The target was a BLUF domain-containing protein from Amaricoccus sp.

Target sequence: MQLVYVSTAAETLRPADLDAIAEVSRRRNEKAGLTGFLLHQGPRFYGVLEGPTRALFARMEAIVTDPRHRRVVVLREDTVTERRFRNWSFGTLPMVPIRPAQGATVEFIRDFARRM

Starting minibinder sequence: MKKFYLPYKYRRKKGHKKLPTKKELFEEWEKVFGRPLTEEEKKYPKEGLQLYYLDEYEKWEAEQ

Predicted structure:
């Protein structure tokens, strides 16, 4: 299973909050056998999660209740034969927002994650 | 007055609805915004239309 979601970051987030999100999320996702990427850009988080369906949706329940963001919207859900990400990681992209015309959110995130 | 809501939002313990087709997004857009999408907007990829809807929702919410 692969899930792509978007959310709106809480307005009070500080750089230290991002570090904490990355550390806790990496640990929890690795423990659950989930791979993917979380991109922070402007007021938004763009997430990709890959792994066993039950573990993925259990993780989504925790994600949707996290007060560090709101308005979690699922953009894509696919049954996949292979993973696109070898681990789970986090990054910030301060310059260029993902535009509606781009549409290929997973490929954009993979390209960004490779450059990190 | 438009009444905005977030379709396909992940809902606690209920998950999310089956994801829409592009045609269903066009129909939902027209209901919520009271106008059809422009020809340029119709060319957006499906995920792009969802992001566009979210952008417009956030603009509307900020005005409240």
């Amino acid at each position: 299973m692969q899930l792509v979601y978007v959310s709106t970051a809480a307005e009070t987030l500080r750089p230290a909050d991002l570090d904490a999100i990355a550390e806790v999320s990496r640990r929890r996702n690795e423990k659950a056998g989930l791979t993917g990427f979380l991109l922070h850009q402007g007021p938004r988080f763009y997430g990709v999660l890959e792994g066993p369906t039950r573990a993925l949706f259990a993780r989504m329940e925790a994600i949707v209740t996290d007060p560090r963001h709101r308005r979690v919207v699922v953009l894509r859900e696919d049954t996949v034969t292979e993973r696109r990400f070898r681990n789970w990681s986090f990054g910030t992209l301060p310059m260029v927002p993902i535009r509606p015309a781009q549409g290929a959110t997973v490929e954009f995130i993979r390209d960004f994650a490779r450059r990190m | 007055m438009k009444k905005f809501y977030l379709p396909y939002k992940y809902r606690r313990k209920k998950g999310h609805k089956k994801l829409p087709t592009k045609k269903e997004l066009f129909e939902e857009w027209e209901k919520v915004f009271g106008r059809p999408l422009t020809e340029e907007e119709k060319k957006y990829p499906k995920e792009g239309l969802q992001l566009y809807y979210l952008d417009e929702y956030e603009k509307w919410e900020a005005e409240q």

Nothing was measured in a lab, so every structure and outcome here is a computed prediction.

## Trial 1

The Glu47Asp + Gln50Met variant showed better predicted binding than the starting design. In binder helix 4, the shorter Asp47 kept the salt bridge to target Arg76 and added a hydrogen bond to the backbone of target Ala104. Met50 gave up glutamine's hydrogen bond to the backbone of target Val74 but stayed against target Leu75, a suitable partner for a nonpolar side chain. Either edit could have supplied the gain, and both entered the working design.

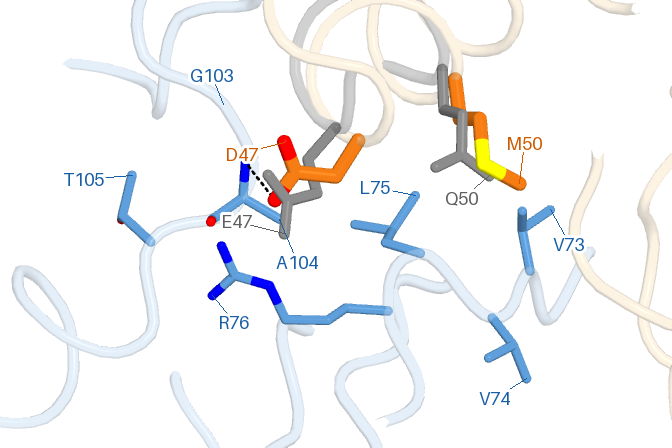
Glu47Asp + Gln50Met near target Val74, Leu75, Arg76 and Ala104, with old side chains gray, new ones orange and target residues blue. Dashes in these pictures mark polar contacts in a single prediction; the text goes by what most predictions agree on, which may be fewer bonds.

## Trial 2

Against the target, Tyr52Arg + Leu54Ala made for a worse predicted binder and was dropped. In helix 4, Tyr52 had rested on target Pro100, while Leu54 had covered target Val6 and Arg44. The variant could not be placed reliably, so its contacts were unknown, but both edits plausibly cost nonpolar packing.

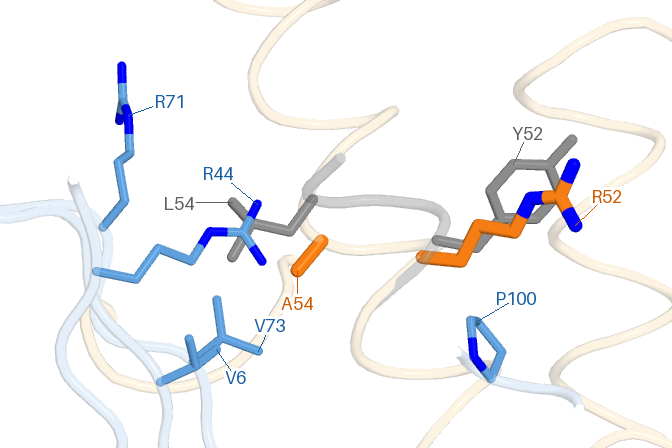
Tyr52Arg + Leu54Ala with target Val6, Arg44 and Pro100.

## Trial 3

Lys9Leu + Leu51Pro in the binder was expected to lower affinity sharply, and the working design stood. Lys9 in helix 1 had only grazed the target, whereas Leu51 had nestled against target Val6, Tyr46 and Leu75. No dependable complex emerged. Proline lacks the backbone NH that a helix uses for hydrogen bonding, so distortion of helix 4 was a likely cause.

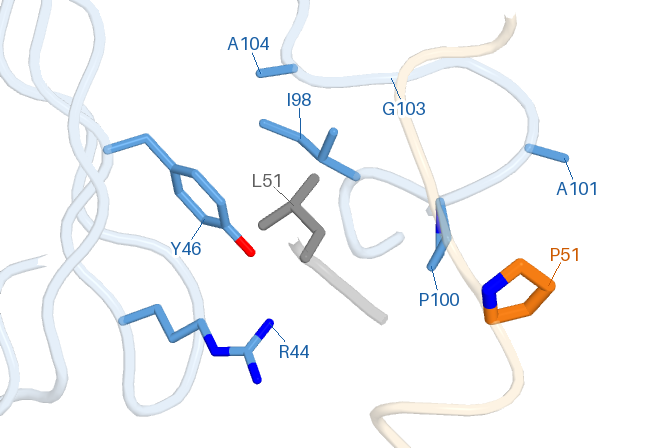
Leu51Pro laid onto the earlier design's pose, near target Tyr46, Ile98 and Pro100.

## Trial 4

The modelled consequence of Tyr44Ala + Glu61Gln for complex formation was a loss, and neither edit was kept. Tyr44, in a binder loop, had spanned target Pro100 and Ala101, but alanine reached only Pro100. In helix 4, Glu61's salt bridges to target Arg70 and Arg71 gave way to a hydrogen bond from neutral Gln61 to Arg71. Reduced packing and lost charge pairing may both have mattered.

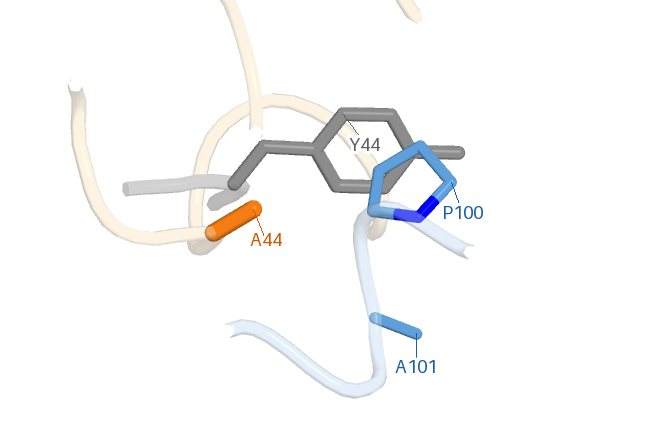
Tyr44Ala beside target Pro100 and Ala101.

## Trial 5

The Arg11Lys + His16Asn + Asp55Glu + Glu58Ser variant was predicted to bind less tightly than the working design and was discarded. Binder Asn16 still touched target Phe57 but lost histidine's contact with target Val74 and its hydrogen bond to target Glu77. Binder Ser58 offered only a hydrogen bond to target Arg44, where glutamate had bonded to target Thr8 and formed salt bridges with Arg44 and Arg71. These seemed the likelier causes, since binder Arg11 had made little contact and Glu55 preserved the bridge to target Arg44.

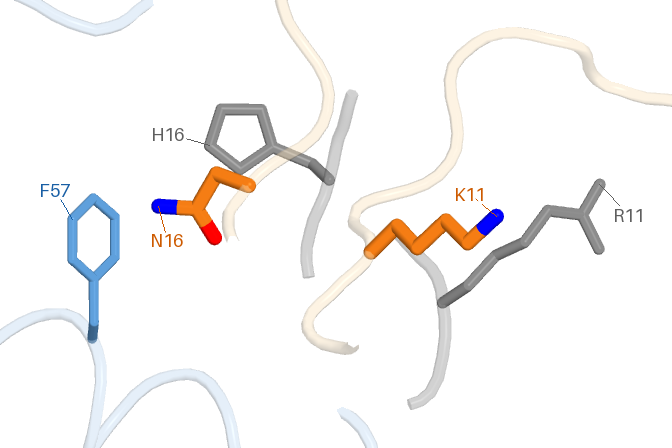
Arg11Lys + His16Asn near target Phe57, with the old binder laid onto the new pose.

## Trial 6

With Tyr44Pro + Leu51Lys, computed binding was greatly weakened relative to the working design, which was retained. The variant had no trustworthy placement. Proline removed the ring that had lain on target Pro100 and Ala101 and may have reshaped the binder loop. Lysine brought a charge to the site beside target Val6, Tyr46 and Leu75, perhaps without finding polar partners.

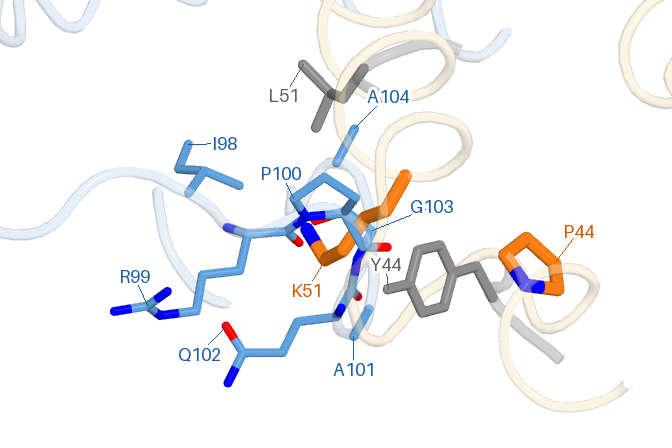
Tyr44Pro + Leu51Lys laid onto the earlier design's pose, along target Ile98 to Ala104.

## Trial 7

The Leu51Ala + Glu58Asn variant showed essentially unchanged predicted binding and was not adopted. Binder Ala51 only brushed target Arg44 and Leu75. Binder Asn58 lost glutamate's salt bridges but hydrogen-bonded to target Thr8 and Arg71. This suggested that leucine's packing was dispensable here, and that a neutral side chain could serve at position 58 if it still reached those partners.

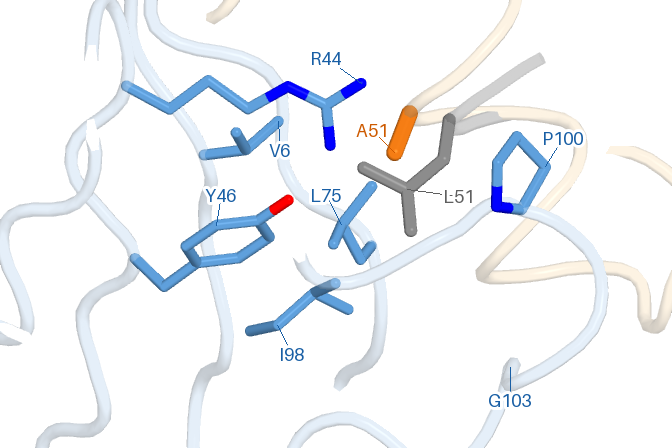
Leu51Ala among target Val6, Arg44, Tyr46 and Leu75.

## Trial 8

Lys17Ser + Glu39Lys made for about as good a predicted binder, so the working design stayed as it was. Neither loop position 17 nor position 39 in helix 3 held a lasting contact with the target, before or after. Even a charge reversal appeared tolerable away from the interface, although some helix 1 contacts shifted.

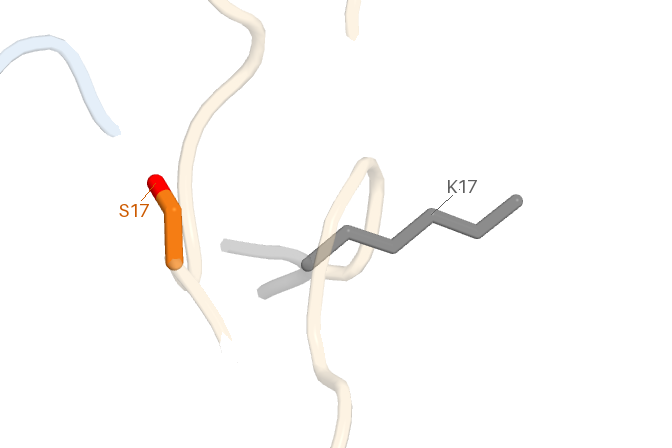
Lys17Ser, with the old binder laid onto the new pose and no target residue close enough to draw.

## Trial 9

Arg12Glu + Leu19Ala was expected to lower affinity for the target and was set aside. Arg12 in helix 1 had leaned on target Thr65, whereas Glu12 merely skimmed target Glu61, a like charge. Binder loop residue Leu19 had lain across target Val74 and Arg76, but alanine scarcely reached Val74. Lost packing at either site could explain the decline.

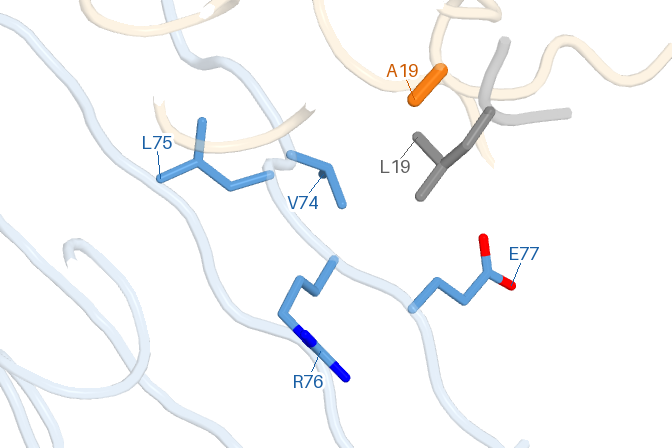
Leu19Ala beside target Val74, Leu75, Arg76 and Glu77.

## Trial 10

For His16Lys + Tyr44Asp, the predicted effect on complex formation was a large loss, and the pair was rejected. Binder His16 had touched target Phe57 and Val74 and hydrogen-bonded to Glu77, while binder Tyr44 had covered target Pro100 and Ala101. The new contacts could not be established, but swapping rings for charged groups probably suited these largely nonpolar surfaces poorly.

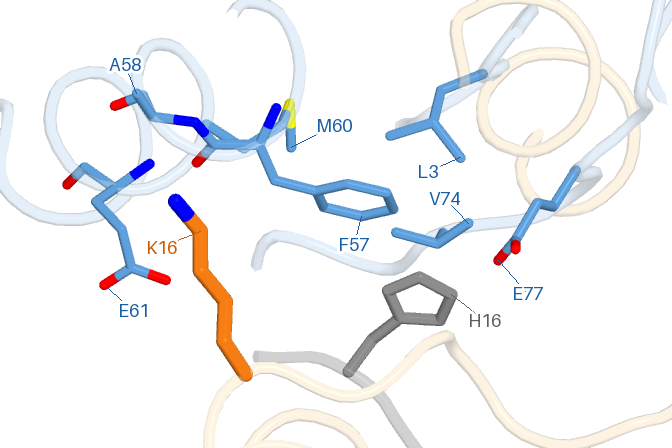
His16Lys laid onto the earlier design's pose, near target Phe57, Val74 and Glu77.

## Trial 11

The Pro7Asp + Asp55Glu variant was predicted to bind more tightly than the working design and replaced it. The edited residues' contacts did not explain this: Asp7 only grazed target Arg71 and Val72, and Glu55 lost the salt bridge to target Arg44. Elsewhere, binder Phe4 gained packing against target Arg71 and Val73, and binder Tyr8 took over from Tyr10 against target Met60. Removing the loop proline may have let the binder's N-terminal segment settle differently.

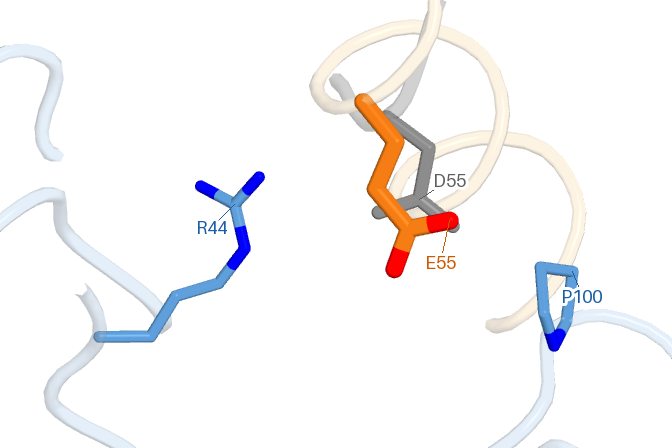
Asp55Glu with target Arg44 and Pro100.

## Trial 12

With Leu49Val + Met50Phe + Leu54Ile + Glu58Asp, modelled binding was far weaker, and none of these helix 4 edits was kept. Leu49 had been marginal to the interface, but Met50 had touched target Leu75, Leu54 had covered target Val6, and both Leu54 and Glu58 had engaged target Arg44 and Arg71. Without a reliable structure, the cause stayed open. Beta-branched valine and isoleucine favor helices less than leucine does, phenylalanine adds bulk, and aspartate shortens the acid's reach.

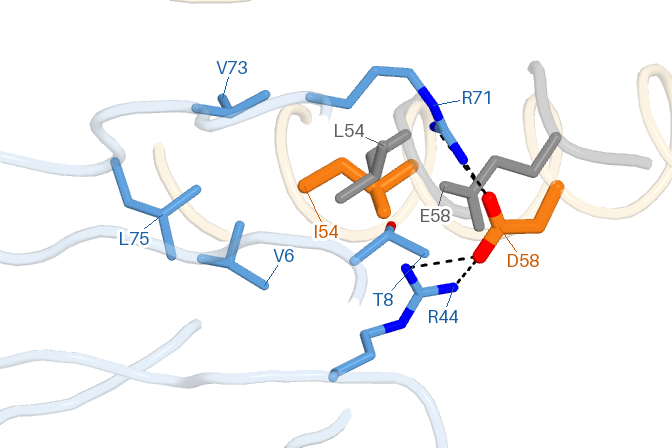
Leu54Ile + Glu58Asp with target Val6, Thr8, Arg44 and Arg71.

## Trial 13

The Asp47Glu + Leu51Arg variant showed better predicted binding and became the working design. Binder Leu51 had been lying against target Val6, Tyr46 and Ile98. Arg51 instead ran along target Leu75 and Ile98 and hydrogen-bonded to target Thr105 and the backbone of Arg99 and Gln102. Arginine's long stem can pack while its guanidinium group donates hydrogen bonds over a wider span than lysine's amine, which may explain the contrast with trial 6.

Binder Glu47, restored to its starting identity, traded the bond to target Ala104 for bonds to the side chain and backbone of Thr105. It also regained the salt bridge to target Arg76, which Asp47 had by then lost.

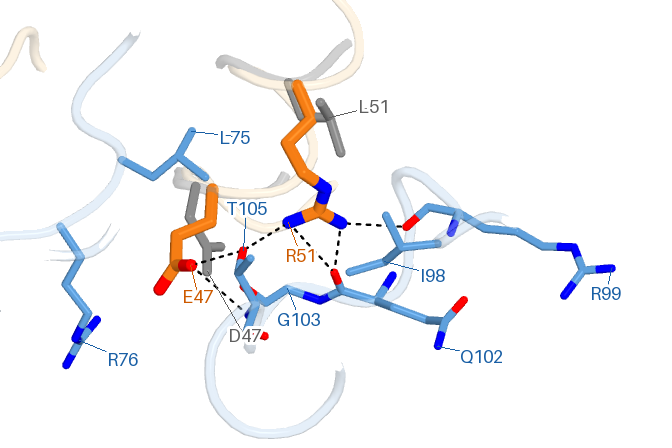
Asp47Glu + Leu51Arg with target Arg76, Ile98, Arg99, Gln102 and Thr105.

## Trial 14

Against the target, Phe4Arg + Arg51Leu made for a much worse predicted binder and was dropped. Binder Arg4 lost phenylalanine's packing against target Arg71 and Val73, possibly repelled by Arg71. Binder Leu51 touched target Val6 and Leu75 but could not replace arginine's hydrogen bonds, and binder Glu47 also let go of target Thr105. This hinted that positions 47 and 51 worked together, though the edit at position 4 may have shared the blame.

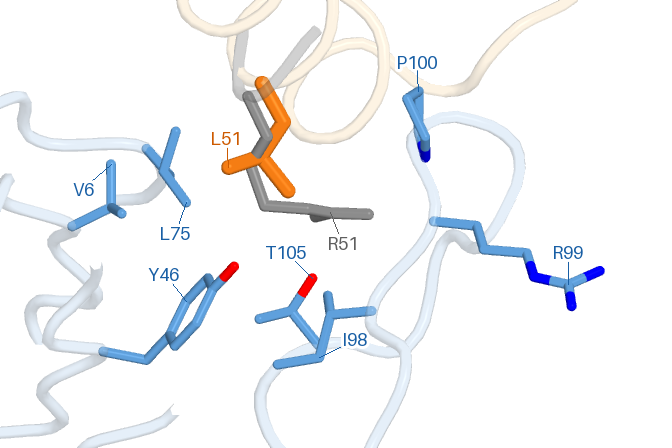
Arg51Leu among target Val6, Leu75, Arg99 and Thr105.

## Trial 15

Lys2Glu + Pro45Ser was expected to lower affinity greatly and was not carried forward. Binder Lys2 had made no stable contact, while Pro45 had sat against target Ala101 and Gly103. The variant's placement was uncertain. Serine was the stronger suspect, because it removed a ring that both packed against the target and constrained the binder loop.

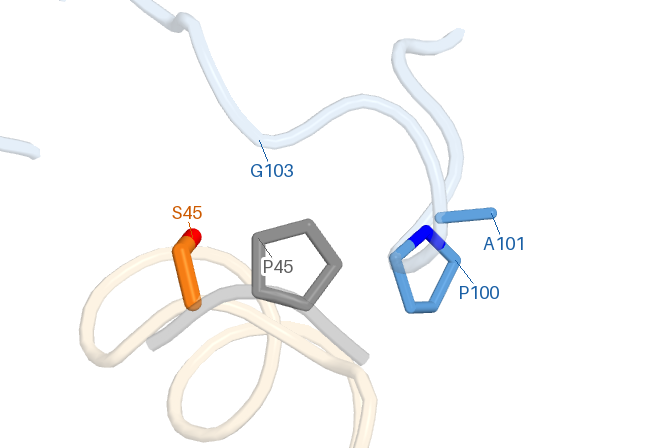
Pro45Ser laid onto the earlier design's pose, beside target Pro100, Ala101 and Gly103.

## Trial 16

The computed consequence of Tyr8Trp + Leu19Phe was a loss in binding, leaving the working design in place. In helix 1, Trp8 kept the backbone hydrogen bond to target Val72 but exchanged packing there for contact with target Phe57. Binder Phe19 added target Leu75 and Glu77 to leucine's contacts. The broader contact did not explain the outcome, although the larger rings may have fitted awkwardly.

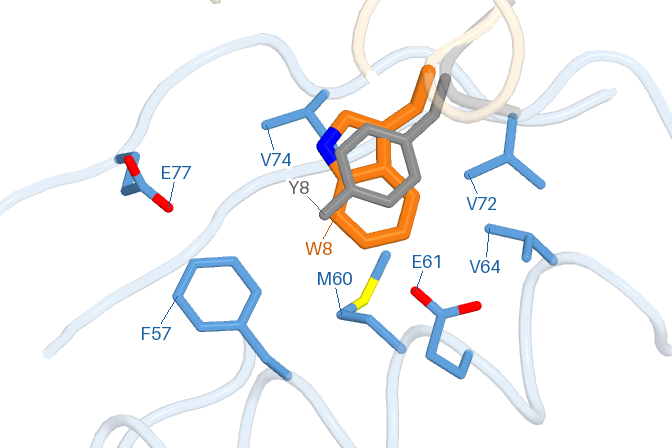
Tyr8Trp with target Phe57, Met60, Val64, Val72 and Val74.

## Trial 17

The Leu19Met + Glu47Leu variant was predicted to bind far less tightly than the working design and was discarded. No credible arrangement of the complex was found. Methionine was a fairly conservative replacement beside target Val74 and Arg76. Leucine at binder position 47, however, could form neither the salt bridge to target Arg76 nor the side-chain hydrogen bonds to Thr105, making it the likelier cause.

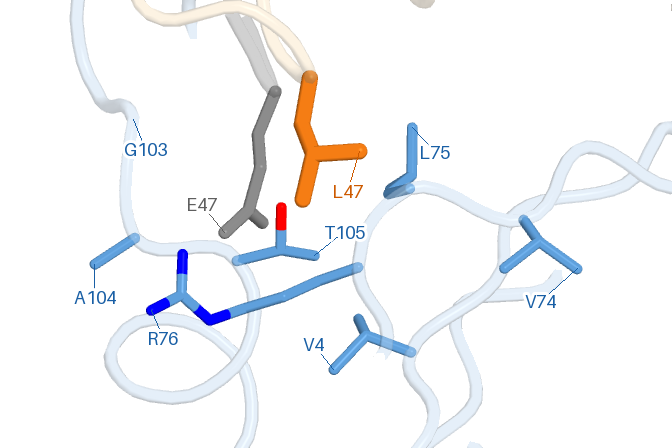
Glu47Leu laid onto the earlier design's pose, near target Leu75, Arg76 and Thr105.

## Trial 18

With Lys2Asp + Tyr8Phe + Glu39Lys + Tyr44Leu, predicted binding improved relative to the working design, and all four edits were kept. Binder Asp2 formed a salt bridge with target Arg71, where lysine had found no partner. Phe8 retained packing against target Val64 and Val74 and the backbone bond to Val72, but lost packing against Met60 and Val72. Binder Leu44 covered target Pro100 and Ala101 as tyrosine had, and Lys39 remained off the interface. The new charge pair was a plausible source of the gain, but no variant isolated it.

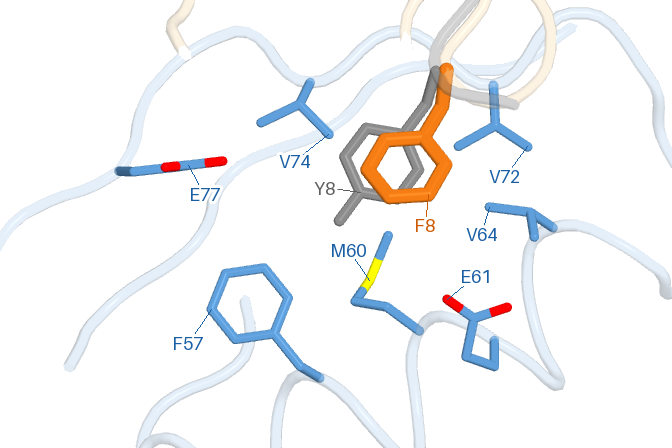
Tyr8Phe with target Met60, Val64, Val72 and Val74.

## The final design

The design from trial 18 was the best overall, with far better predicted binding than the start and a confidently modelled interface. It carried Lys2Asp + Pro7Asp + Tyr8Phe + Glu39Lys + Tyr44Leu + Gln50Met + Leu51Arg + Asp55Glu.

Final sequence: MDKFYLDFKYRRKKGHKKLPTKKELFEEWEKVFGRPLTKEEKKLPKEGLMRYYLEEYEKWEAEQ

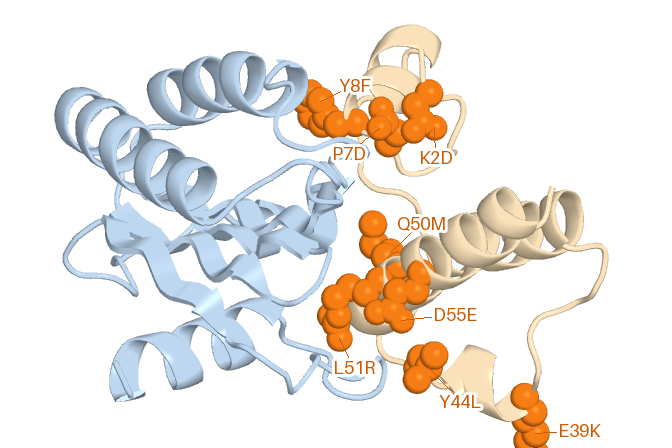
The whole final complex, with the target pale blue, the binder pale orange and side chains that differ from the start as orange spheres.

## What the predictions favored

Because edits always came in groups, the preferences at single positions were inferences. Binder helix 4 carried much of the interface. The predictions favored Glu47 together with Arg51, the acid pairing with target Arg76, the arginine bonding to the backbone of target Arg99 and Gln102, and both reaching target Thr105. Nearby, binder Met50, Tyr52 and Leu54 supplied packing against target Leu75, Pro100 and Val6, respectively. The target's basic patch of Arg44, Arg70 and Arg71 was met by acids at binder positions 2, 58 and 61, although asparagine was tolerated at 58 in one pairing.

Elsewhere, the predictions mostly favored nonpolar side chains of suitable size. Binder Phe4 lay against target Arg71 and Val73, while Phe8 and Leu19 met target Val74, with the backbone of Phe8 bonded to target Val72. The target loop around Pro100 and Ala101 suited leucine or tyrosine at binder position 44, followed by Pro45.

The changes to avoid, judging from the poorer predicted binders, were proline within helix 4, leucine in place of the acid at 47, lysine at 51, loss of Pro45, charged residues at 4, 16 or 44, alanine at 19, 44 or 54, and larger rings at 8 and 19 together.